Tuning a nanobody against RNA polymerase subunit sigma-70

The starting design is a 125-residue nanobody with no reliably modelled position on its target, RNA polymerase subunit sigma-70 (possibly just one domain of it). All structures and binding effects here are computed, and none has been measured.

Target sequence: MAKSKEKTADSIKREKKFKQLKADLLNQLERSGNEKSYYVDLINDYMHLYITKTLLQEDINVRGVRVKYDNGGGQCGFKKNDSVEQLLKVNTQMLKILEALEISPDVDDDLEDDEL

Starting nanobody: QVQLVETGGGLVQAGGSLRLSCAASGRTSDINFMAWFRQAPGTEREFVALIARLGITLYADSVKGRFVISRDNDKNMAYLQMNSLKSEDTAIYYCGAVKLDLGGFSGLGVSPDYWGQGTQVTVSS

Predicted structure:
């Protein structure tokens, strides 16, 4: 059983690193002069994906990458945790948003702090 | 176009630790995931751990809590810190890399686009 508190979307939004990440993205957008409303929408989408990423990671931390199943007839086995594929798709989409915002992840290591 | 070289394998007693390194060279800008797999004699190669460029980490259930994957994007390095080693961790450990920008991801059962040559880890009881 996991020892840490279960995270929710609301608890993630209150975290210091969530707030700092959003502020950093908005500051970079302001400095670049790309102030069209869809760029702000892209940052909001990124932050929603960050929440989804965090929750999917928590599910995997609790249930693992393979989960047991029982078909109700006495058969059981293992299958991939569906959260794994979704997490990797979310990661890919988050990277695509950074590229669309013209922000390079190679210059800023704050994106690696969420697991340290 | 991408070469991967593993180092850090060796012989260690159960309960001990080892740190594996994987150096990537070549066209590394296209790599999103770096991963470790392992293969014991008579078994299929199995997933151990994965780290994305954006910091997402995944672990096989058998190593969660004992192994820690990390990466240094500036050096194009991935690391696997293996703690509390058990005899069942004995295997050849392979570094792999995945280019998500070029296509599909099919979960943990898909072979990476690039593989290293492997490094032996032996855990004695």
């Amino acid at each position: 059983m996991a020892k840490s508190k279960e995270k929710t979307a609301d608890s993630i939004k209150r975290e210091k690193k969530f707030k700092q990440l959003k502020a950093d993205l908005l500051n970079q957008l302001e400095r670049s002069g790309n102030e069209k409303s869809y760029y702000v929408d892209l940052i909001n989408d990124y932050m929603h994906l960050y929440i989804t990423k965090t929750l999917l990671q928590e599910d995997i931390n609790v249930r693992g990458v393979r989960v047991k199943y029982d078909n109700g007839g006495g058969q059981c086995g293992f299958k991939k945790n569906d959260s794994v594929e979704q997490l990797l798709k979310v990661n890919t989409q988050m990277l695509k948003i950074l590229e669309a915002l013209e922000i390079s992840p190679d210059v800023d290591d704050d994106l690696e702090d969420d697991e340290l | 176009q991408v070469q991967l070289v593993e180092t850090g394998g060796g012989l260690v007693q159960a309960g001990g630790s080892l740190r594996l390194s994987c150096a990537a060279s070549g066209r590394t800008s296209d790599i999103n995931f770096m991963a470790w797999f392992r293969q014991a004699p008579g078994t299929e190669r199995e997933f151990v751990a994965l780290i994305a460029r954006l910091g997402i980490t995944l672990y096989a259930d058998s190593v969660k809590g004992r192994f820690v994957i990390s990466r240094d994007n500036d050096k194009n390095m991935a690391y696997l810190q293996m703690n509390s080693l058990k005899s069942e961790d004995t295997a050849i450990y392979y570094c792999g890399a995945v280019k998500l920008d070029l296509g599909g991801f099919s979960g943990l059962g898909v072979s990476p686009d690039y593989w290293g040559q492997g490094t032996q880890v032996t855990v004695s009881s």

Numbering runs sequentially along each chain and follows no antibody scheme. Mutations are always in the nanobody, and each design is built on and compared with the best so far, called the working design.

Design 1. The mutations are Arg53 to Ser, Gly55 to Gln and Tyr59 to Ser in CDR2, plus Leu108 to Met in CDR3. With the pose unsettled, no old residue has a known partner. Predicted binding is weaker, and placement remains too uncertain to say why.

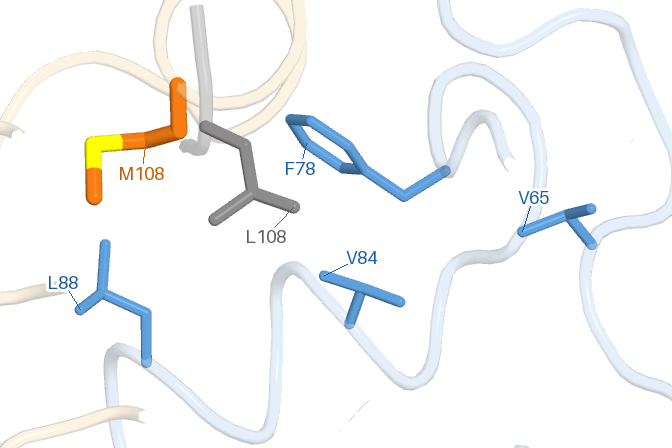
Leu108 to Met near target Val65, Phe78, Val84 and Leu88, with the old side chain gray, the new one orange and target residues blue. The close-ups each come from a single predicted structure, whose polar contacts are dashed; some don't hold up in repeat predictions, and the text doesn't count them.

Design 2. Phe33 to Leu in CDR1 and Leu58 to Tyr in CDR2 come with Leu100 to Arg and Asp101 to Tyr in CDR3. The set weakens predicted binding. No dependable pose emerges, and the four effects cannot be separated.

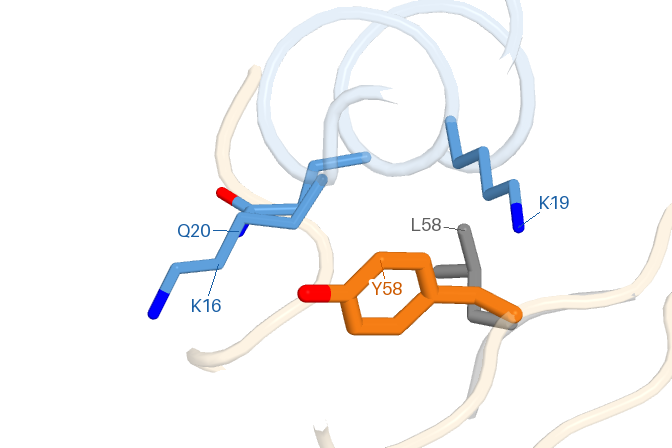
Leu58 to Tyr near target Lys16, Lys19 and Gln20, with the old binder laid onto the new pose.

Design 3. Next are Ile56 to Gly and Tyr59 to Glu in CDR2, with Leu100 to Ile in CDR3. Predicted binding comes out weaker. Glycine removes a hydrophobic side chain and may loosen the loop, but there are no trustworthy contacts to support that.

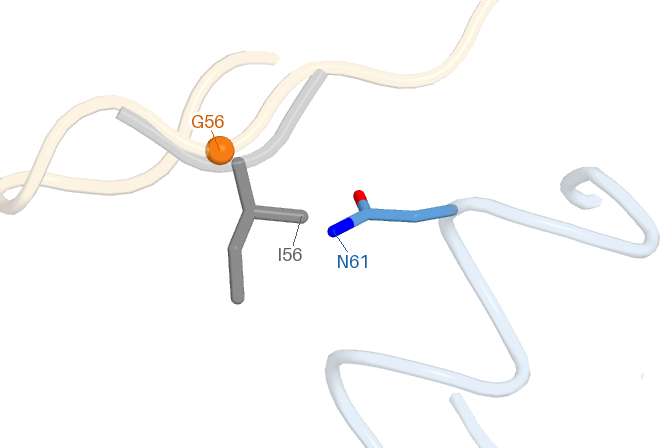
Ile56 to Gly near target Asn61, with the old binder laid onto the new pose.

Design 4. Arg53 to His, Gly55 to Trp and Leu58 to Phe put aromatic rings in CDR2, and Gly109 to Trp adds one in CDR3. The result is weaker predicted binding. The extra bulk yields no clear pose.

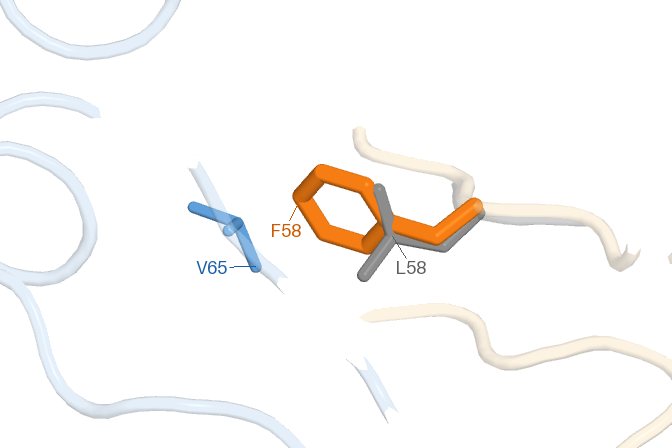
Leu58 to Phe near target Val65, with the old binder laid onto the new pose.

Design 5. Phe33 to Tyr in CDR1 joins Phe105 to Tyr and Leu108 to Ile in CDR3. Predicted binding is about unchanged. These conservative swaps leave the placement unresolved.

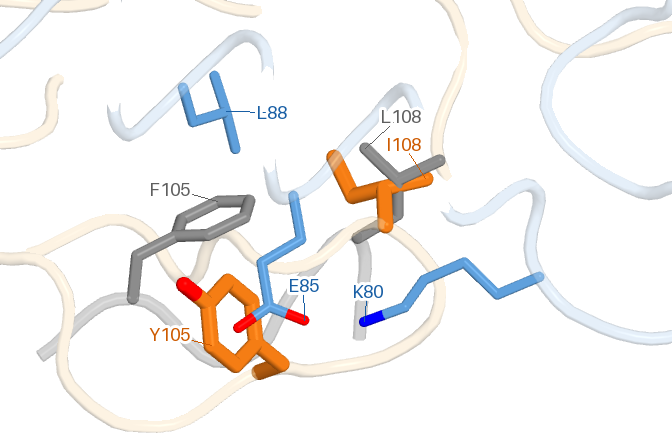
Phe105 to Tyr and Leu108 to Ile near target Lys80, Glu85 and Leu88, with the old binder laid onto the new pose.

Design 6. Ser106 to Ile alone replaces a small polar CDR3 residue with a branched hydrophobic one. Predicted binding gets weaker, with no reliable contacts to explain it. The starting nanobody is still the working design.

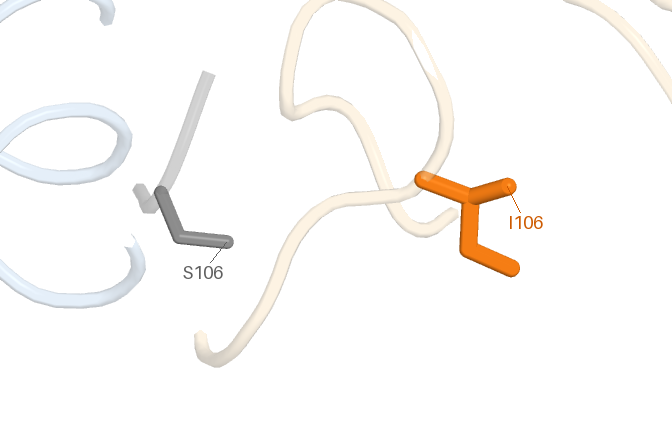
Ser106 to Ile, with the old binder laid onto the new pose and no target residue close enough to draw.

Design 7. Arg53 to Gln, Leu54 to Phe and Gly55 to Lys rewrite a stretch of CDR2, alongside Leu100 to Ile in CDR3. Binding is predicted to be weaker. The pose stays uncertain, and no single mutation can be blamed.

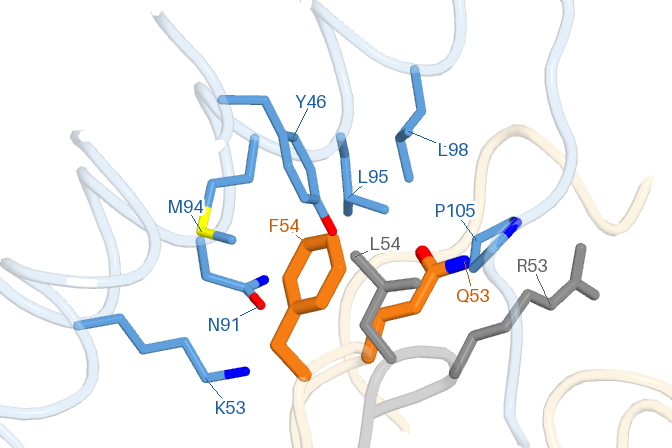
Leu54 to Phe and Arg53 to Gln near target Tyr46, Lys53, Met94, Leu95 and Leu98.

Design 8. Phe33 to Ile in CDR1 comes with Asp101 to Tyr, Gly103 to Asp and Val110 to Asp in CDR3, all at positions without established partners. Predicted binding is stronger, and this becomes the working design, now with a definite pose. Tyr101 lies against target Lys96, Ile33 grazes target Leu88, Asp110 just reaches target Lys80, and Asp103 has no steady partner. A more negative CDR3 may suit these lysines, but the credit belongs to the group.

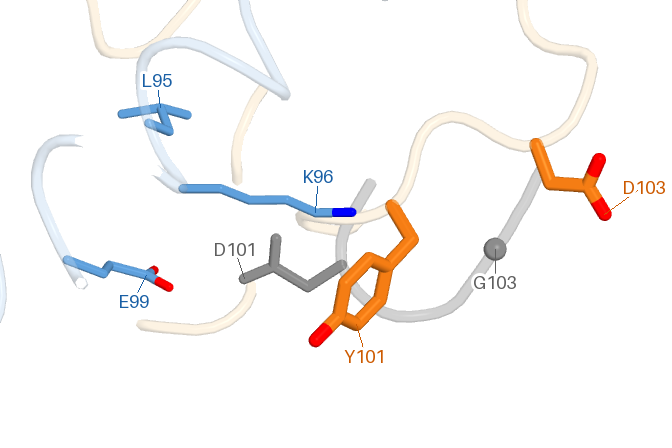
Asp101 to Tyr and Gly103 to Asp near target Leu95, Lys96 and Glu99.

Design 9. Ser106 to Ile is tried on this new background, where the serine rests against target Lys80. Predicted binding weakens. The isoleucine keeps that contact and adds target Glu85, so the contacts alone do not explain the loss.

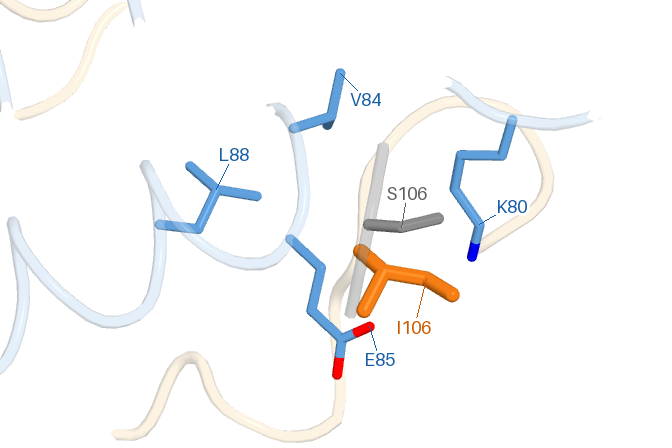
Ser106 to Ile near target Lys80, Val84, Glu85 and Leu88.

Design 10. Asp110 to Tyr replaces the CDR3 acid that brushes target Lys80. Predicted binding is weaker, and the pose becomes uncertain. The charge may help orient the loop despite its slight contact, or the ring may be too large.

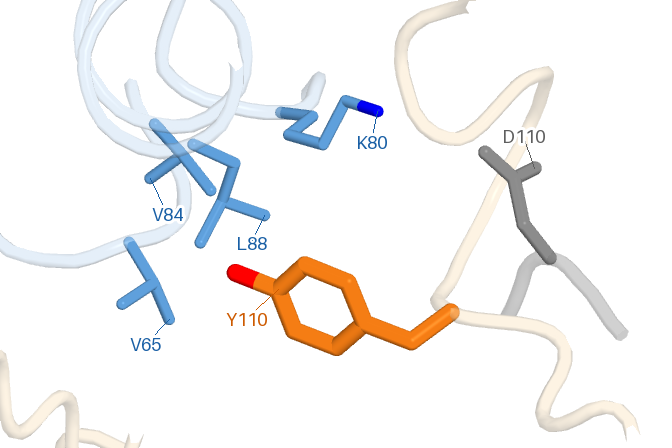
Asp110 to Tyr near target Val65, Lys80, Val84 and Leu88.

Design 11. Leu54 to Thr changes a CDR2 residue that packs against target Met94 and Leu95. Predicted binding is much weaker, and the nanobody loses its defined position. Threonine is shorter and more polar, so it probably cannot cover this hydrophobic patch.

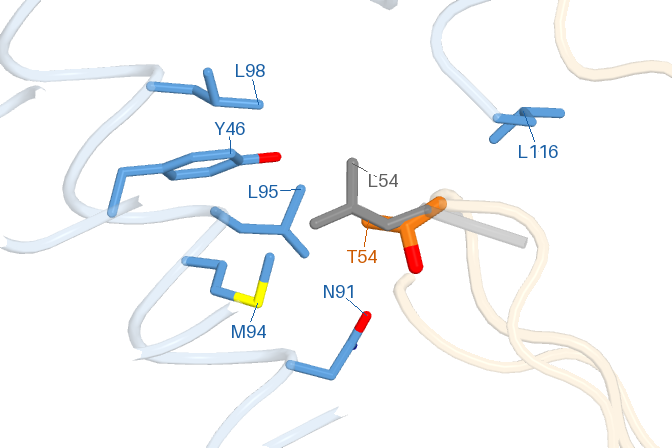
Leu54 to Thr near target Tyr46, Met94, Leu95 and Leu98, with the variant laid onto the earlier design's pose.

Design 12. Arg53 to Lys alters a CDR2 residue that only skims target Leu95. Predicted binding holds roughly level, so design 8 stays. Lysine keeps the charge and the glancing contact, which likely explains the tolerance.

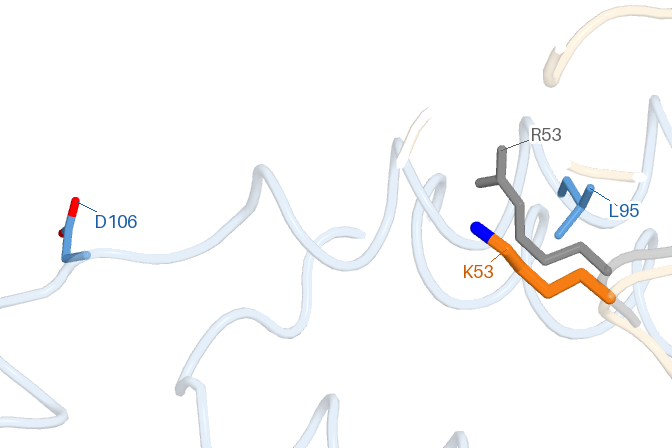
Arg53 to Lys near target Leu95 and Asp106.

Design 13. Asn32 to Asp in CDR1 and Ile56 to Val in CDR2 join Ser106 to Ile. On the target, Asn32 hydrogen bonds to Asn91, Ile56 packs against Lys53, Leu87 and Asn91, and Ser106 meets Lys80. The trio makes predicted binding much weaker. No reliable pose remains to show the cause.

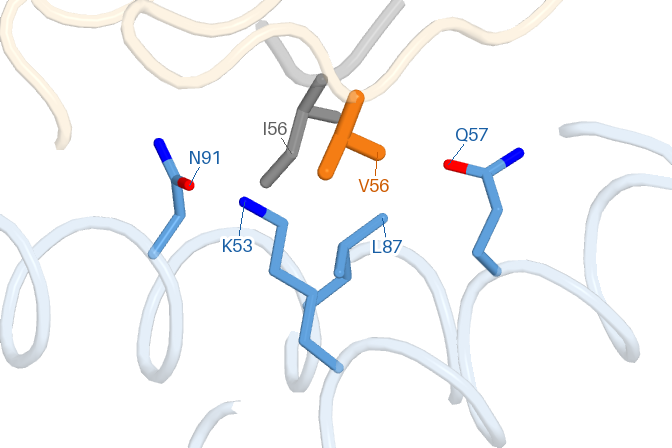
Ile56 to Val near target Lys53, Gln57, Leu87 and Asn91.

Design 14. Ile56 to Val and Ser106 to Ile, with the same old contacts, now come with Leu102 to Asn, at a CDR3 position that packs against target Leu88. Predicted binding is stronger, making this the working design. Val56 keeps the isoleucine's partners, Asn102 lightly touches target Thr92, and Ile106 sits against target Glu85 and Lys89.

Elsewhere, Tyr101 gains target Glu99, the Leu54 backbone hydrogen bonds to target Lys53, and framework Lys64 hydrogen bonds to the backbone of target Ile60. Asn102 may let CDR3 settle in a way that accommodates Ile106, which hurt on its own, but that mutation is never tested alone.

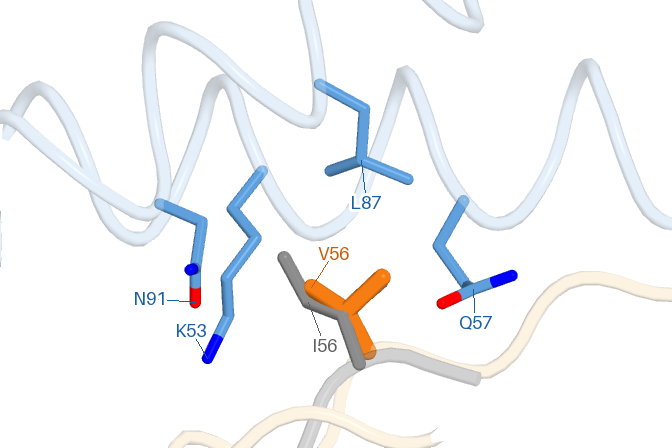
Ile56 to Val beside target Lys53, Gln57, Leu87 and Asn91.

Design 15. Asn32 to Asp is made by itself, where the asparagine hydrogen bonds to target Asn91 and touches target Leu95. Predicted binding strengthens, and the mutation joins the working design. Aspartate keeps both contacts, so they do not explain the gain, though its charge may accept the hydrogen bond better. Its presence in design 13 shows how little a group result says about one member.

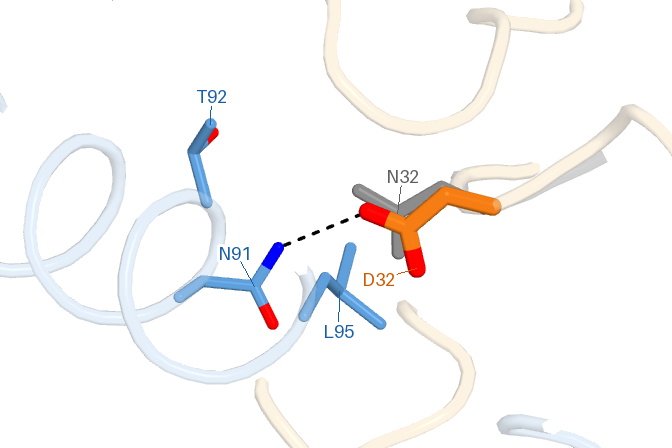
Asn32 to Asp near target Asn91, Thr92 and Leu95.

Design 16. Tyr101 to Arg replaces a CDR3 ring lying across target Leu95, Lys96 and Glu99. The outcome is weaker predicted binding. Arginine finds no steady partner, and Ile106 loses target Lys89. Also gone are Asp103's salt bridge to target Lys96 and framework Asp61's hydrogen bond to the backbone of target Arg66. The ring probably braces the loop, whereas a flexible positive side chain may be repelled by that lysine.

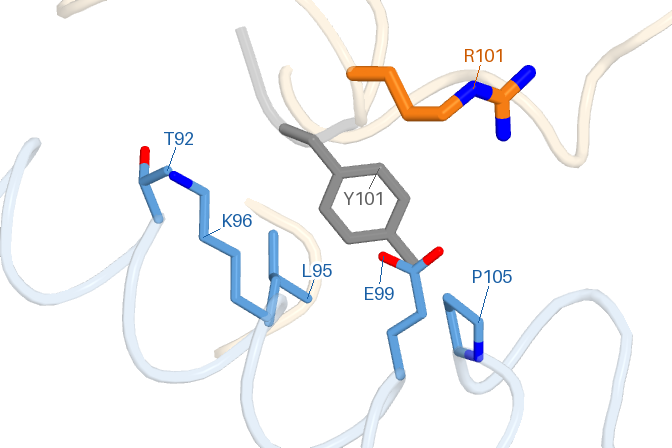
Tyr101 to Arg near target Thr92, Leu95, Lys96, Glu99 and Pro105.

The best overall is design 15, which combines the mutations of designs 8, 14 and 15. Its modelled interface is well defined, and its predicted binding is much stronger than at the start.

Final nanobody: QVQLVETGGGLVQAGGSLRLSCAASGRTSDIDIMAWFRQAPGTEREFVALIARLGVTLYADSVKGRFVISRDNDKNMAYLQMNSLKSEDTAIYYCGAVKLYNDGFIGLGDSPDYWGQGTQVTVSS

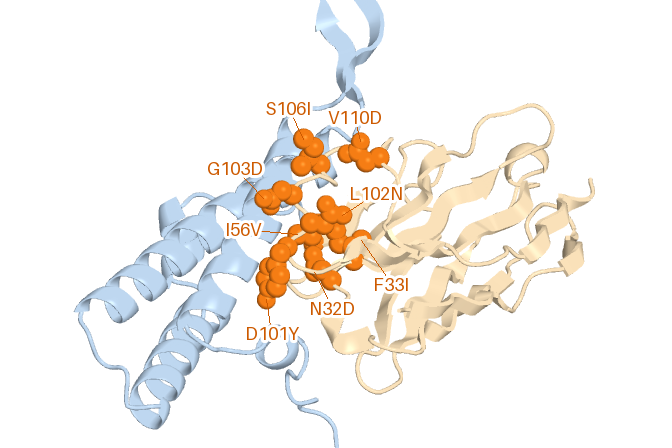
The final complex, with the target pale blue, the nanobody pale orange and side chains that differ from the start as orange spheres.

The predictions favor covering the target's helical face from Val84 to Glu99 with nonpolar side chains. The best-supported anchors are nanobody Leu54 on target Met94 and Leu95, and the Tyr101 ring across target Leu95, Lys96 and Glu99. Nanobody Val56, Leu58, Leu100, Phe105 and Leu108 extend the cover over target Leu87, Leu88, Leu95 and Val84, though their individual worth is untested.

Around that core, the models favor matched polar groups: nanobody Asp32 with target Asn91, Asp103 with target Lys96, and an acid at position 110. Nanobody Arg53 ends up salt-bridged to target Asp106, and lysine served about as well earlier. Framework Asp61 and Lys64 hydrogen bond to the target backbone between Ile60 and Arg66.

The predictions argue against a short polar residue at nanobody position 54, arginine at 101 and tyrosine at 110. They favor Ile106 only in the company of both Val56 and Asn102, so those three are best carried together.